Target, a nucleotidyltransferase substrate binding protein from Bacteroidota (possibly just one domain of it): MENEDIRWVQRFNNFNKALNSLGVAIEEFREDENDEIVKVGMIKFFEMTYELAWNTMKDYYENQGETGIQGSKDAIKLSFTRGLITDAQKWFDMVDSRKLSVHTYDEDTANEVAKDIVDTYYNLFIQLQTRLQLEKLSS

Starting binder, a nanobody numbered sequentially along its chain: EVQLVESGGGLVQAGGSLRLFCAASGFTLSNYNMAWLRQAPGKRREWVALIYSNGRISYADSVKDRFTISRDNAKNTVSLQMNSLKPEDTAIYFCARLGSSTGFLWGQGTQVTVSS

Structure prediction before any mutation:
């Protein structure tokens, strides 16, 4: 029961589940990039993973006594400043892509977001996962 | 069998150096993110160094500029060069393989003791 009762660890477990689902969706998308149902499903898993990622960052720092984290940009900025993540600009680009993802009925928008998920954002989530795995082991 | 075995620990005087080794068997080490952690008696376990599968490296602030993590793909090993050792570095050092999910693998550890 050691670290499993801590709020950020519970959130991190959910992030890991969403990230695994996103990974599976990316593999399916690579097999048929013209399948709209597969593409929209992958974008949906991206949205879930994104929300869990920044909320895990927030819960992690609130567990350390931080206050004033009021959204994804705050969480990302603090995480970069404290070394939990690198590539701050790519994370901020992801914030913009998350805003665009609500417009996936527009095929050009969906294709742009899908490409960035596969080429860039999935790897950012994996890097965050690795770093938080270390923090969990360090407790 | 999949396992990690740490070696190279020992007793050293403050200011000295040691090199730790972590040998992997049953898997290709370079496909994984690998880390060194340490635990002193009565203290929390803490990470000290991380090497990603793509070669990126990160260090904890307490060991930055004194410790160097490296990987030897031909020998399937990760090592930790520890310079300018302090009594505060006394701990059991563990090598860990980080998973793509929540799974972890780590070894039995190797004792490092730094005398003043």
């Amino acid at each position: 029961m050691e670290n499993e009762d801590i709020r950020w660890v519970q959130r991190f477990n959910n992030f890991n589940k969403a990230l695994n689902s996103l990974g599976v969706a990316i593999e399916e998308f690579r097999e048929d990039e013209n399948d709209e149902i597969v593409k929209v499903g992958m974008i949906k898993f991206f949205e879930m993973t994104y929300e869990l990622a920044w909320n895990t960052m927030k819960d992690y720092y609130e567990n350390q006594g931080e206050t004033g984290i009021q959204g994804s940009k705050d969480a990302i900025k603090l995480s970069f400043t404290r070394g939990l993540i690198t590539d701050a600009q790519k994370w901020f680009d992801m914030v913009d892509s998350r805003k665009l993802s609500v417009h996936t009925y527009d095929e050009d928008t969906a294709n742009e977001v899908a490409k960035d998920i596969v080429d860039t954002y999935y790897n950012l989530f994996i890097q965050l996962q690795t770093r938080l795995q270390l923090e969990k082991l360090s407790s | 069998e999949v396992q990690l075995v740490e070696s190279g620990g020992g007793l050293v005087q403050a200011g000295g150096s040691l090199r730790l080794f972590c040998a992997a068997s049953g898997f290709t080490l370079s496909n994984y993110n690998m880390a060194w952690l340490r635990q002193a008696p009565g203290k929390r376990r803490e990470w000290v160094a991380l090497i990603y599968s793509n070669g990126r490296i990160s260090y904890a602030d307490s060991v930055k500029d004194r410790f160097t993590i490296s990987r030897d793909n031909a020998k399937n090993t990760v090592s930790l060069q520890m310079n300018s050792l302090k009594p505060e570095d006394t701990a059991i050092y563990f090598c860990a393989r980080l998973g793509s999910s929540t799974g972890f693998l780590w070894g039995q550890g190797t004792q490092v003791t730094v005398s003043s």

The site is mainly a helical stretch near the target's C-terminus, from Asn123 to Ser138, along with a neighboring patch around Thr86, Asp87 and Lys90. None of these binders has been made or tested, so every structure and binding effect is a prediction. Each step changes the incumbent, the best design so far. Replacements are always in the binder, and the residues they touch are the target's unless stated otherwise.

## Step 1: Leu50→Phe

Q: Leu50, in CDR2, rests against Thr130 and Leu134. Is Leu50→Phe good or bad for predicted binding?

A: Bad. The variant cannot be placed on the target with confidence. A rigid aromatic ring may be too bulky for the space leucine fills, and the starting design remains the incumbent.

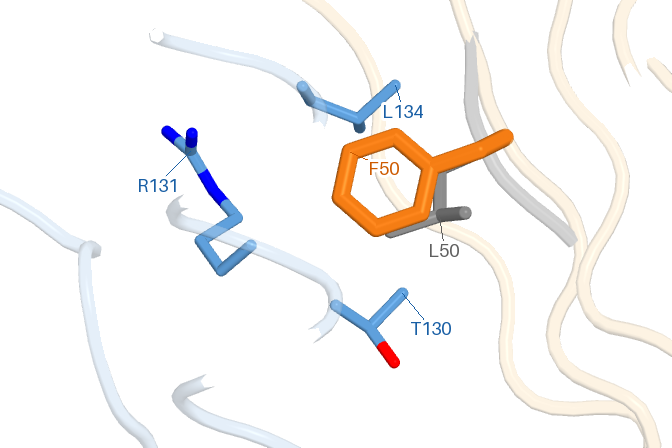
Leu50→Phe laid onto the earlier design's pose near Thr130, Arg131 and Leu134, with the old side chain gray, the new one orange and target residues blue. Throughout, dashed lines are the polar contacts of just the one model drawn; a bond that most other predictions lack is treated as absent in the text.

## Step 2: Leu98→Val

Q: Leu98, in CDR3, lies against Leu134. How does the Leu98→Val variant compare with the incumbent?

A: It is predicted to bind more tightly, and becomes the incumbent. Val98 meets Thr130, while the binder's Ala35 and Phe104 move in on Leu134. A shorter side chain may let the helix sit closer, apparently outweighing the loss of hydrogen bonds from Arg45 to the Leu137 backbone and from Arg56 to Gln127.

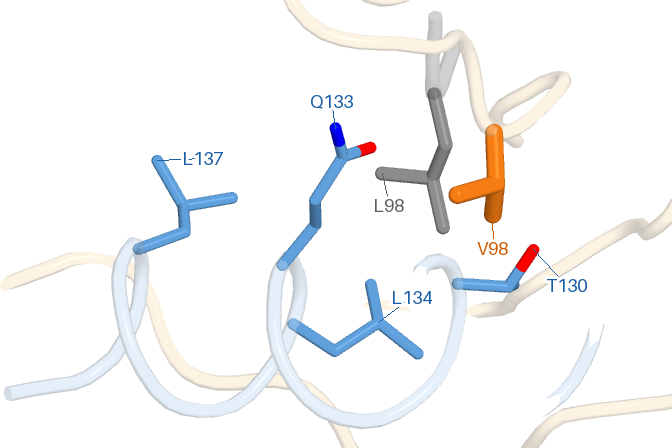
Leu98→Val with Thr130, Gln133, Leu134 and Leu137.

## Step 3: Ser101→Gly

Q: Ser101, in CDR3, only grazes Gln133. Does Ser101→Gly weaken predicted binding?

A: No, binding looks unaffected. Gly101 has no lasting contact with the target, but the serine probably contributed little to begin with. The incumbent stays.

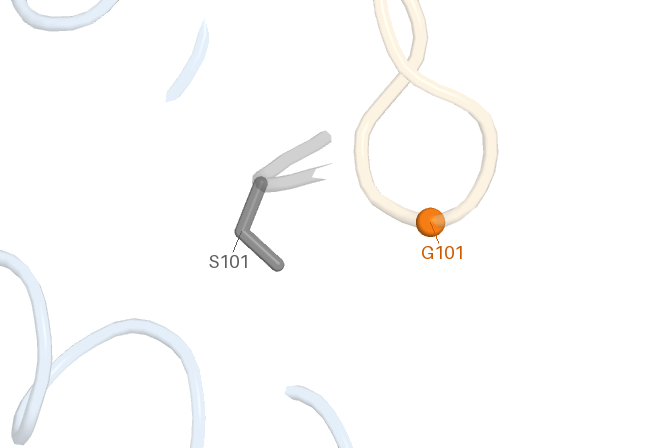
Ser101→Gly, with the old binder laid onto the new pose and no target residue close enough to draw.

## Step 4: Asn54→Asp + Phe104→Thr

Q: Asn54, in CDR2, brushes Gln127, and Phe104, in CDR3, presses against Gln133, Leu134 and Leu137. Does Asn54→Asp + Phe104→Thr leave affinity intact?

A: Predicted affinity actually increases, and both replacements are carried forward. Asp54 hydrogen-bonds to Gln127, and the binder's Arg56 regains its own bond there. Thr104 touches only Leu137, while Val98 picks up Gln133 and Leu134. Aspartate is a good acceptor for a glutamine amide, and removing the ring may make room for valine, but neither change is tested alone.

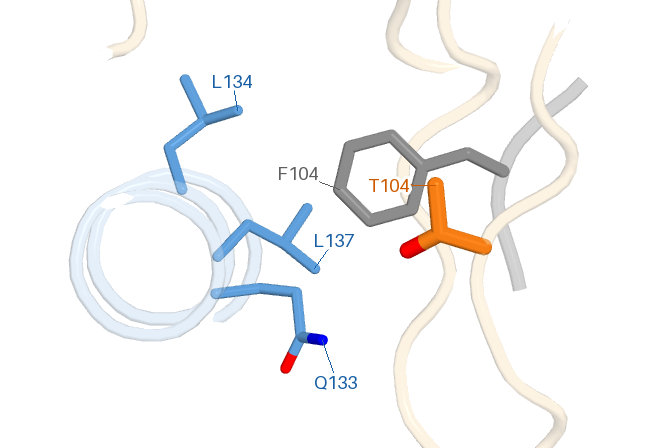
Phe104→Thr with Gln133, Leu134 and Leu137.

## Step 5: Thr102→Ala

Q: Thr102, in CDR3, has no stable contact with the target. Would the Thr102→Ala variant bind better or worse than the incumbent?

A: Neither; the prediction is about the same. Alanine also stays clear of the target, so there is seemingly little to gain or lose. Thr102 is retained.

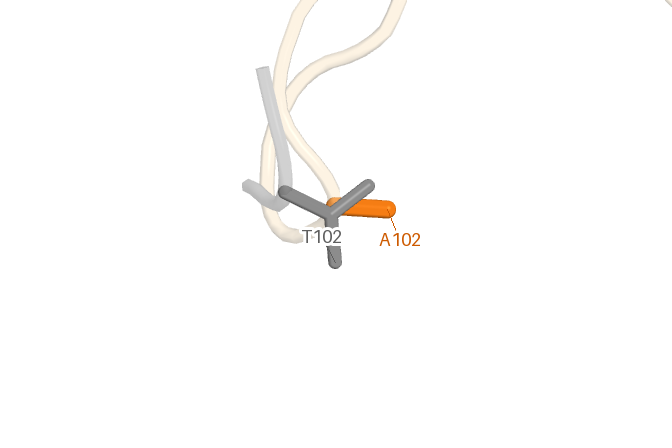
Thr102→Ala, with no target residue near enough to show.

## Step 6: Val98→Tyr

Q: Val98 now nestles among Thr130, Gln133 and Leu134. How is predicted binding affected by Val98→Tyr?

A: Very negatively, and no reliable binding arrangement emerges. A position that prefers valine to leucine probably has no room for a phenol ring. Valine stays.

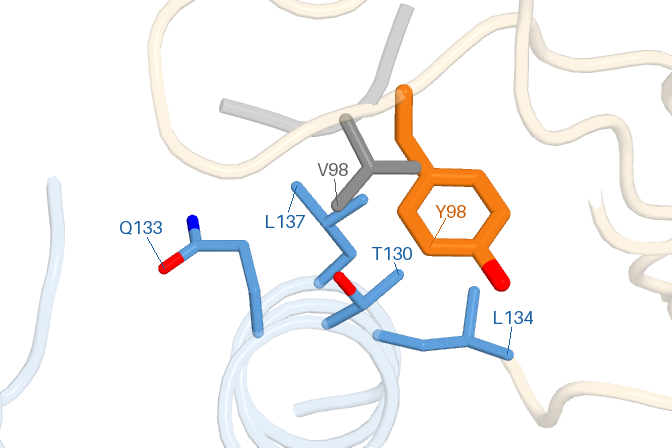
Val98→Tyr with Thr130, Gln133, Leu134 and Leu137.

## Step 7: Tyr52→Leu

Q: Tyr52, in CDR2, lies across Gln127 and Thr130 and hydrogen-bonds to the Gln127 backbone. Is Tyr52→Leu good or bad for predicted binding?

A: Bad, so tyrosine stays. Leucine touches the same residues but has no hydroxyl for the hydrogen bond. The binder's Leu37 reaches Leu137, but Asp54 loses Gln127, and Ala35 and Val98 lose Leu134. Tyrosine may therefore help position the wider interface.

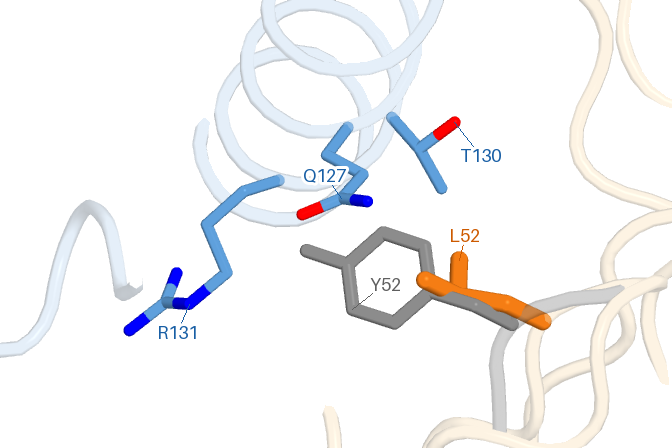
Tyr52→Leu with Gln127, Thr130 and Arg131.

## Step 8: Ser100→Asp

Q: Ser100, in CDR3, skims Gln129 and Gln133. How does the Ser100→Asp variant compare with the incumbent?

A: It is predicted to bind about as well, and is not adopted. Asp100 just brushes Gln129, suggesting that this edge position tolerates a small acidic side chain without rewarding it.

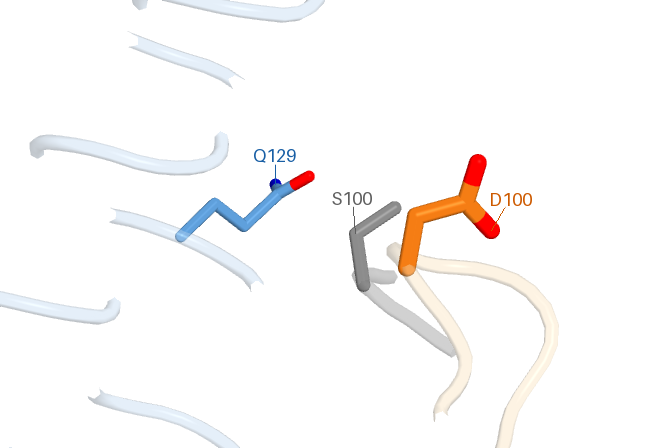
Ser100→Asp beside Gln129.

## Step 9: Val98→Ile

Q: Val98 contacts Thr130, Gln133 and Leu134. Does Val98→Ile weaken predicted binding?

A: No, binding looks essentially unchanged. Isoleucine keeps those contacts, though the binder's Arg56 loses its hydrogen bond to Thr86. Unlike leucine and tyrosine, valine and isoleucine branch right next to the backbone, so shape may matter here as well as size. The incumbent keeps valine.

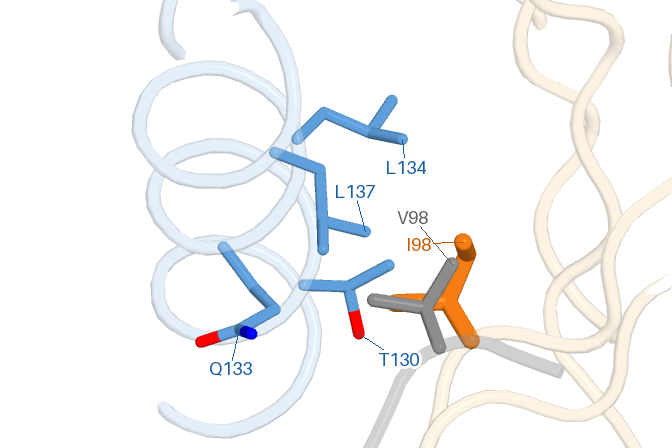
Val98→Ile with Thr130, Gln133, Leu134 and Leu137.

## Step 10: Tyr52→Ile

Q: Tyr52 covers Gln127 and Thr130 and bonds to the Gln127 backbone. Does Tyr52→Ile leave affinity intact?

A: No, predicted affinity drops sharply, and the variant is set aside. Ile52 makes no sustained contact, and the binder also loses the links from Ala35 to Leu134, Asp54 to Gln127 and Arg56 to Thr86. Isoleucine lacks the hydroxyl, as leucine does, and its bulk near the backbone may also leave it short of the helix.

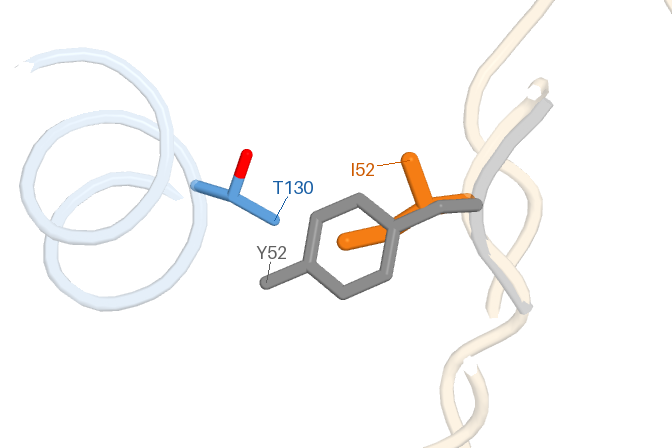
Tyr52→Ile near Thr130, with the old binder laid onto the new pose.

## Step 11: Leu50→Phe + Gly99→Ala

Q: Leu50 sits against Thr130 and Leu134, while Gly99, in CDR3, grazes Gln133. Would the Leu50→Phe + Gly99→Ala variant bind better or worse than the incumbent?

A: Worse, by prediction, so neither is kept. Both new residues retain the old contacts and the binder's Leu37 gains Leu137, but Ala35 and Val98 lose Leu134, and Asp54 loses Gln127. The ring may prop the surfaces apart, consistent with step 1, although alanine could share the blame.

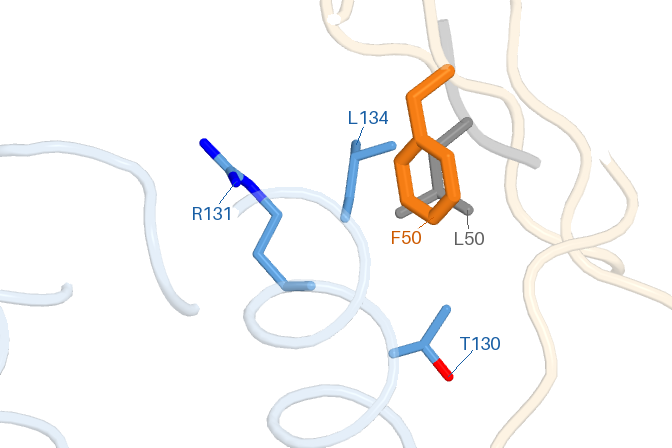
Leu50→Phe with Thr130, Arg131 and Leu134.

## Step 12: Ala35→Thr + Ser100→Arg

Q: Ala35, in CDR1, touches Leu134, and Ser100 lightly meets Gln129 and Gln133. How is predicted binding affected by Ala35→Thr + Ser100→Arg?

A: It suffers greatly, and the incumbent stands. Thr35 still touches Leu134 and Arg100 leans on Gln129, but the binder's Val98 loses Leu134 and Asp54 loses Gln127. A larger, more polar residue at 35 may disturb the hydrophobic contact, though arginine's effect cannot be separated out.

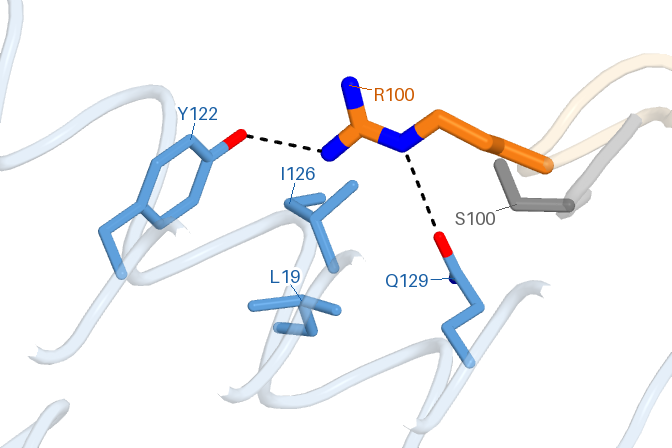
Ser100→Arg with Leu19, Tyr122, Ile126 and Gln129.

## Step 13: Asn33→Lys

Q: Asn33, in CDR1, rests on Thr130 and hydrogen-bonds to it. Is Asn33→Lys good or bad for predicted binding?

A: Very bad, with no trustworthy placement on the target. A short, neutral amide suits a nearby threonine hydroxyl, whereas lysine probably forces extra length and a charge into a close fit. Asparagine stays.

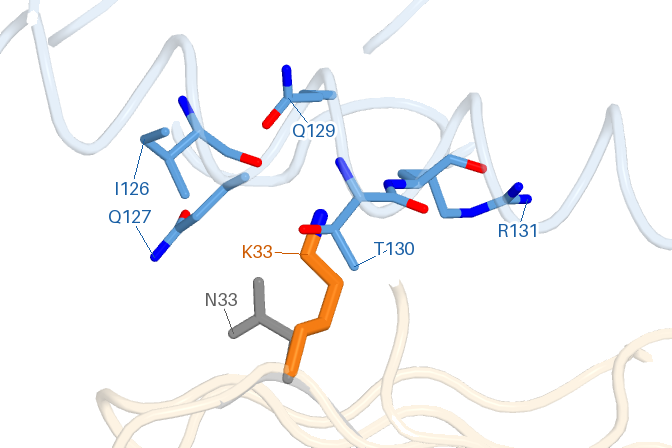
Asn33→Lys laid onto the earlier design's pose, near Ile126, Gln127, Gln129, Thr130 and Arg131.

## Step 14: Ala35→Leu + Asp54→Glu

Q: Ala35 contacts Leu134, and Asp54 hydrogen-bonds to Gln127. How does the Ala35→Leu + Asp54→Glu variant compare with the incumbent?

A: It is predicted to bind far more weakly, and is dropped. Its position on the target is uncertain, so contacts cannot explain the result. Leucine may crowd Leu134, glutamate may overshoot Gln127, or both.

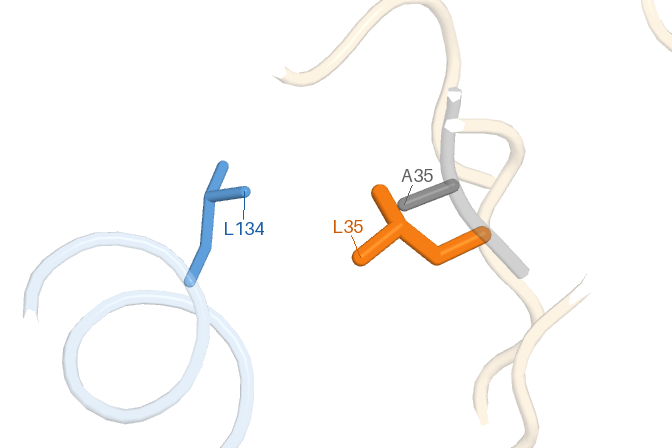
Ala35→Leu beside Leu134.

## Step 15: Leu50→Ile + Gly99→Glu

Q: Leu50 bridges Thr130 and Leu134, and Gly99 makes faint contact with Gln133. Does Leu50→Ile + Gly99→Glu weaken predicted binding?

A: Yes, and the incumbent stays. Ile50 keeps only Leu134, while Glu99 merely brushes Gln133. The binder's Arg44 gains a hydrogen bond to the Ser138 backbone, but Tyr52 and Asp54 lose theirs to Gln127, and Ala35 leaves Leu134. Position 50 may need leucine's particular shape, though losing a flexible glycine could also matter.

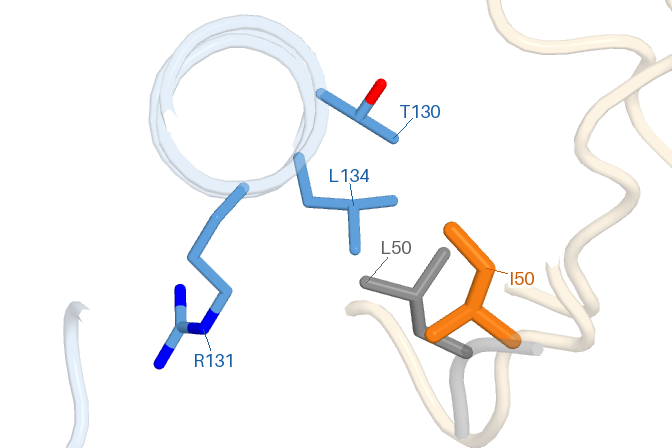
Leu50→Ile with Thr130, Arg131 and Leu134.

## Step 16: Arg56→Lys

Q: Arg56, in CDR2, hydrogen-bonds to Thr86 and Gln127 and forms a salt bridge with Asp87, close to the similarly charged Lys90. Does Arg56→Lys leave affinity intact?

A: Predicted affinity actually rises a great deal, making this the incumbent. Lys56 gives up the hydrogen bonds but keeps the salt bridge and settles against Asp87, while the binder's Leu37 gains contact with Leu134. Lys90 is still close, so relief of repulsion is not an obvious cause. The slimmer side chain may fit better, but the contacts do not fully explain so large a gain.

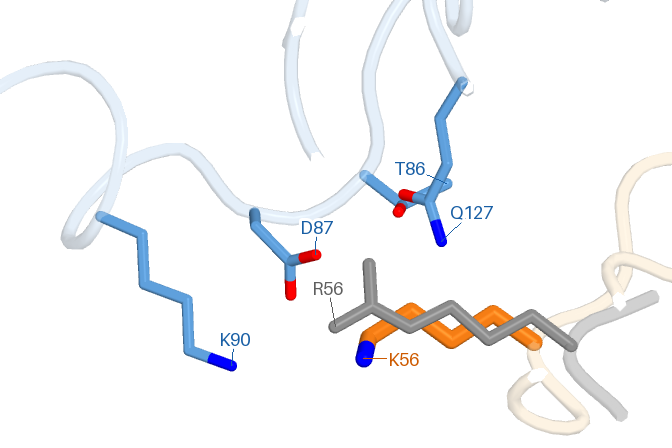
Arg56→Lys with Thr86, Asp87, Lys90 and Gln127.

## Step 17: Thr102→Ala

Q: Thr102 still makes no regular contact with the target. With Lys56 in place, would the Thr102→Ala variant bind better or worse than the incumbent?

A: Neither; predicted binding is again about the same. Alanine does not engage the target either, suggesting that this side chain lies outside the interface. Threonine stays.

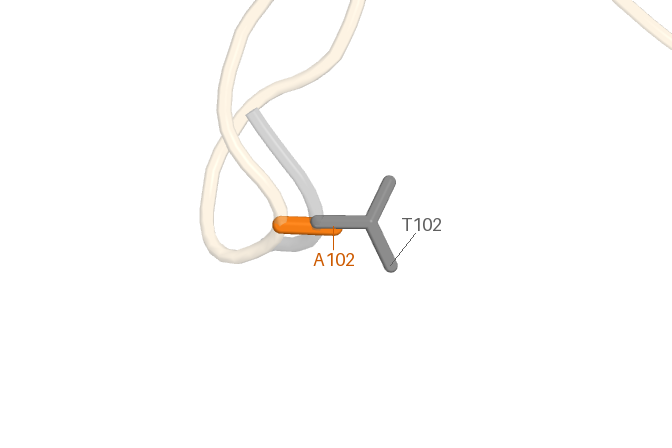
Thr102→Ala, with no target residue within drawing range.

## What this target wants

The best design carries Asn54→Asp + Arg56→Lys + Leu98→Val + Phe104→Thr. It is predicted to bind far better than the starting nanobody, with a confidently modelled interface.

Final sequence: EVQLVESGGGLVQAGGSLRLFCAASGFTLSNYNMAWLRQAPGKRREWVALIYSDGKISYADSVKDRFTISRDNAKNTVSLQMNSLKPEDTAIYFCARVGSSTGTLWGQGTQVTVSS

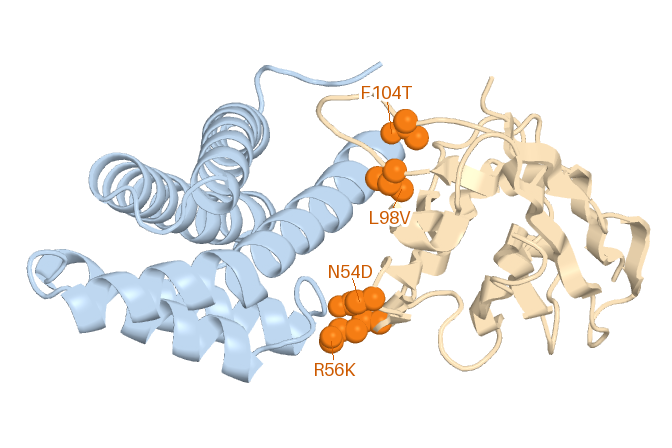
The final complex, with the target pale blue, the binder pale orange and side chains that differ from the start shown as orange spheres.

The predictions favor a snug hydrophobic surface around the target's Leu134, built from the binder's Ala35, Leu37, Trp47, Leu50 and Val98. Position 98 suits valine or isoleucine, and no variant that changes 35 or 50 does as well as the incumbent. Toward the end of the helix, the binder's Thr104 and Trp106 cover Leu137, Arg45 bonds to its backbone, and Trp47 bonds to Glu135 and Ser138. Of these, only position 104 is varied, and only in a pair.

For polar contacts, the predictions favor the binder's Asn33 against Thr130, Tyr52 and Asp54 at Gln127, and lysine over arginine at 56 to pair with Asp87. Positions 101 and 102 seem indifferent to the trims tried, and 100 tolerates aspartate.

They argue against aromatic bulk at 50 or 98, lysine at 33, and aliphatic stand-ins for Tyr52. Enlarging Ala35 or Gly99 also looks risky, though that evidence comes only from paired replacements.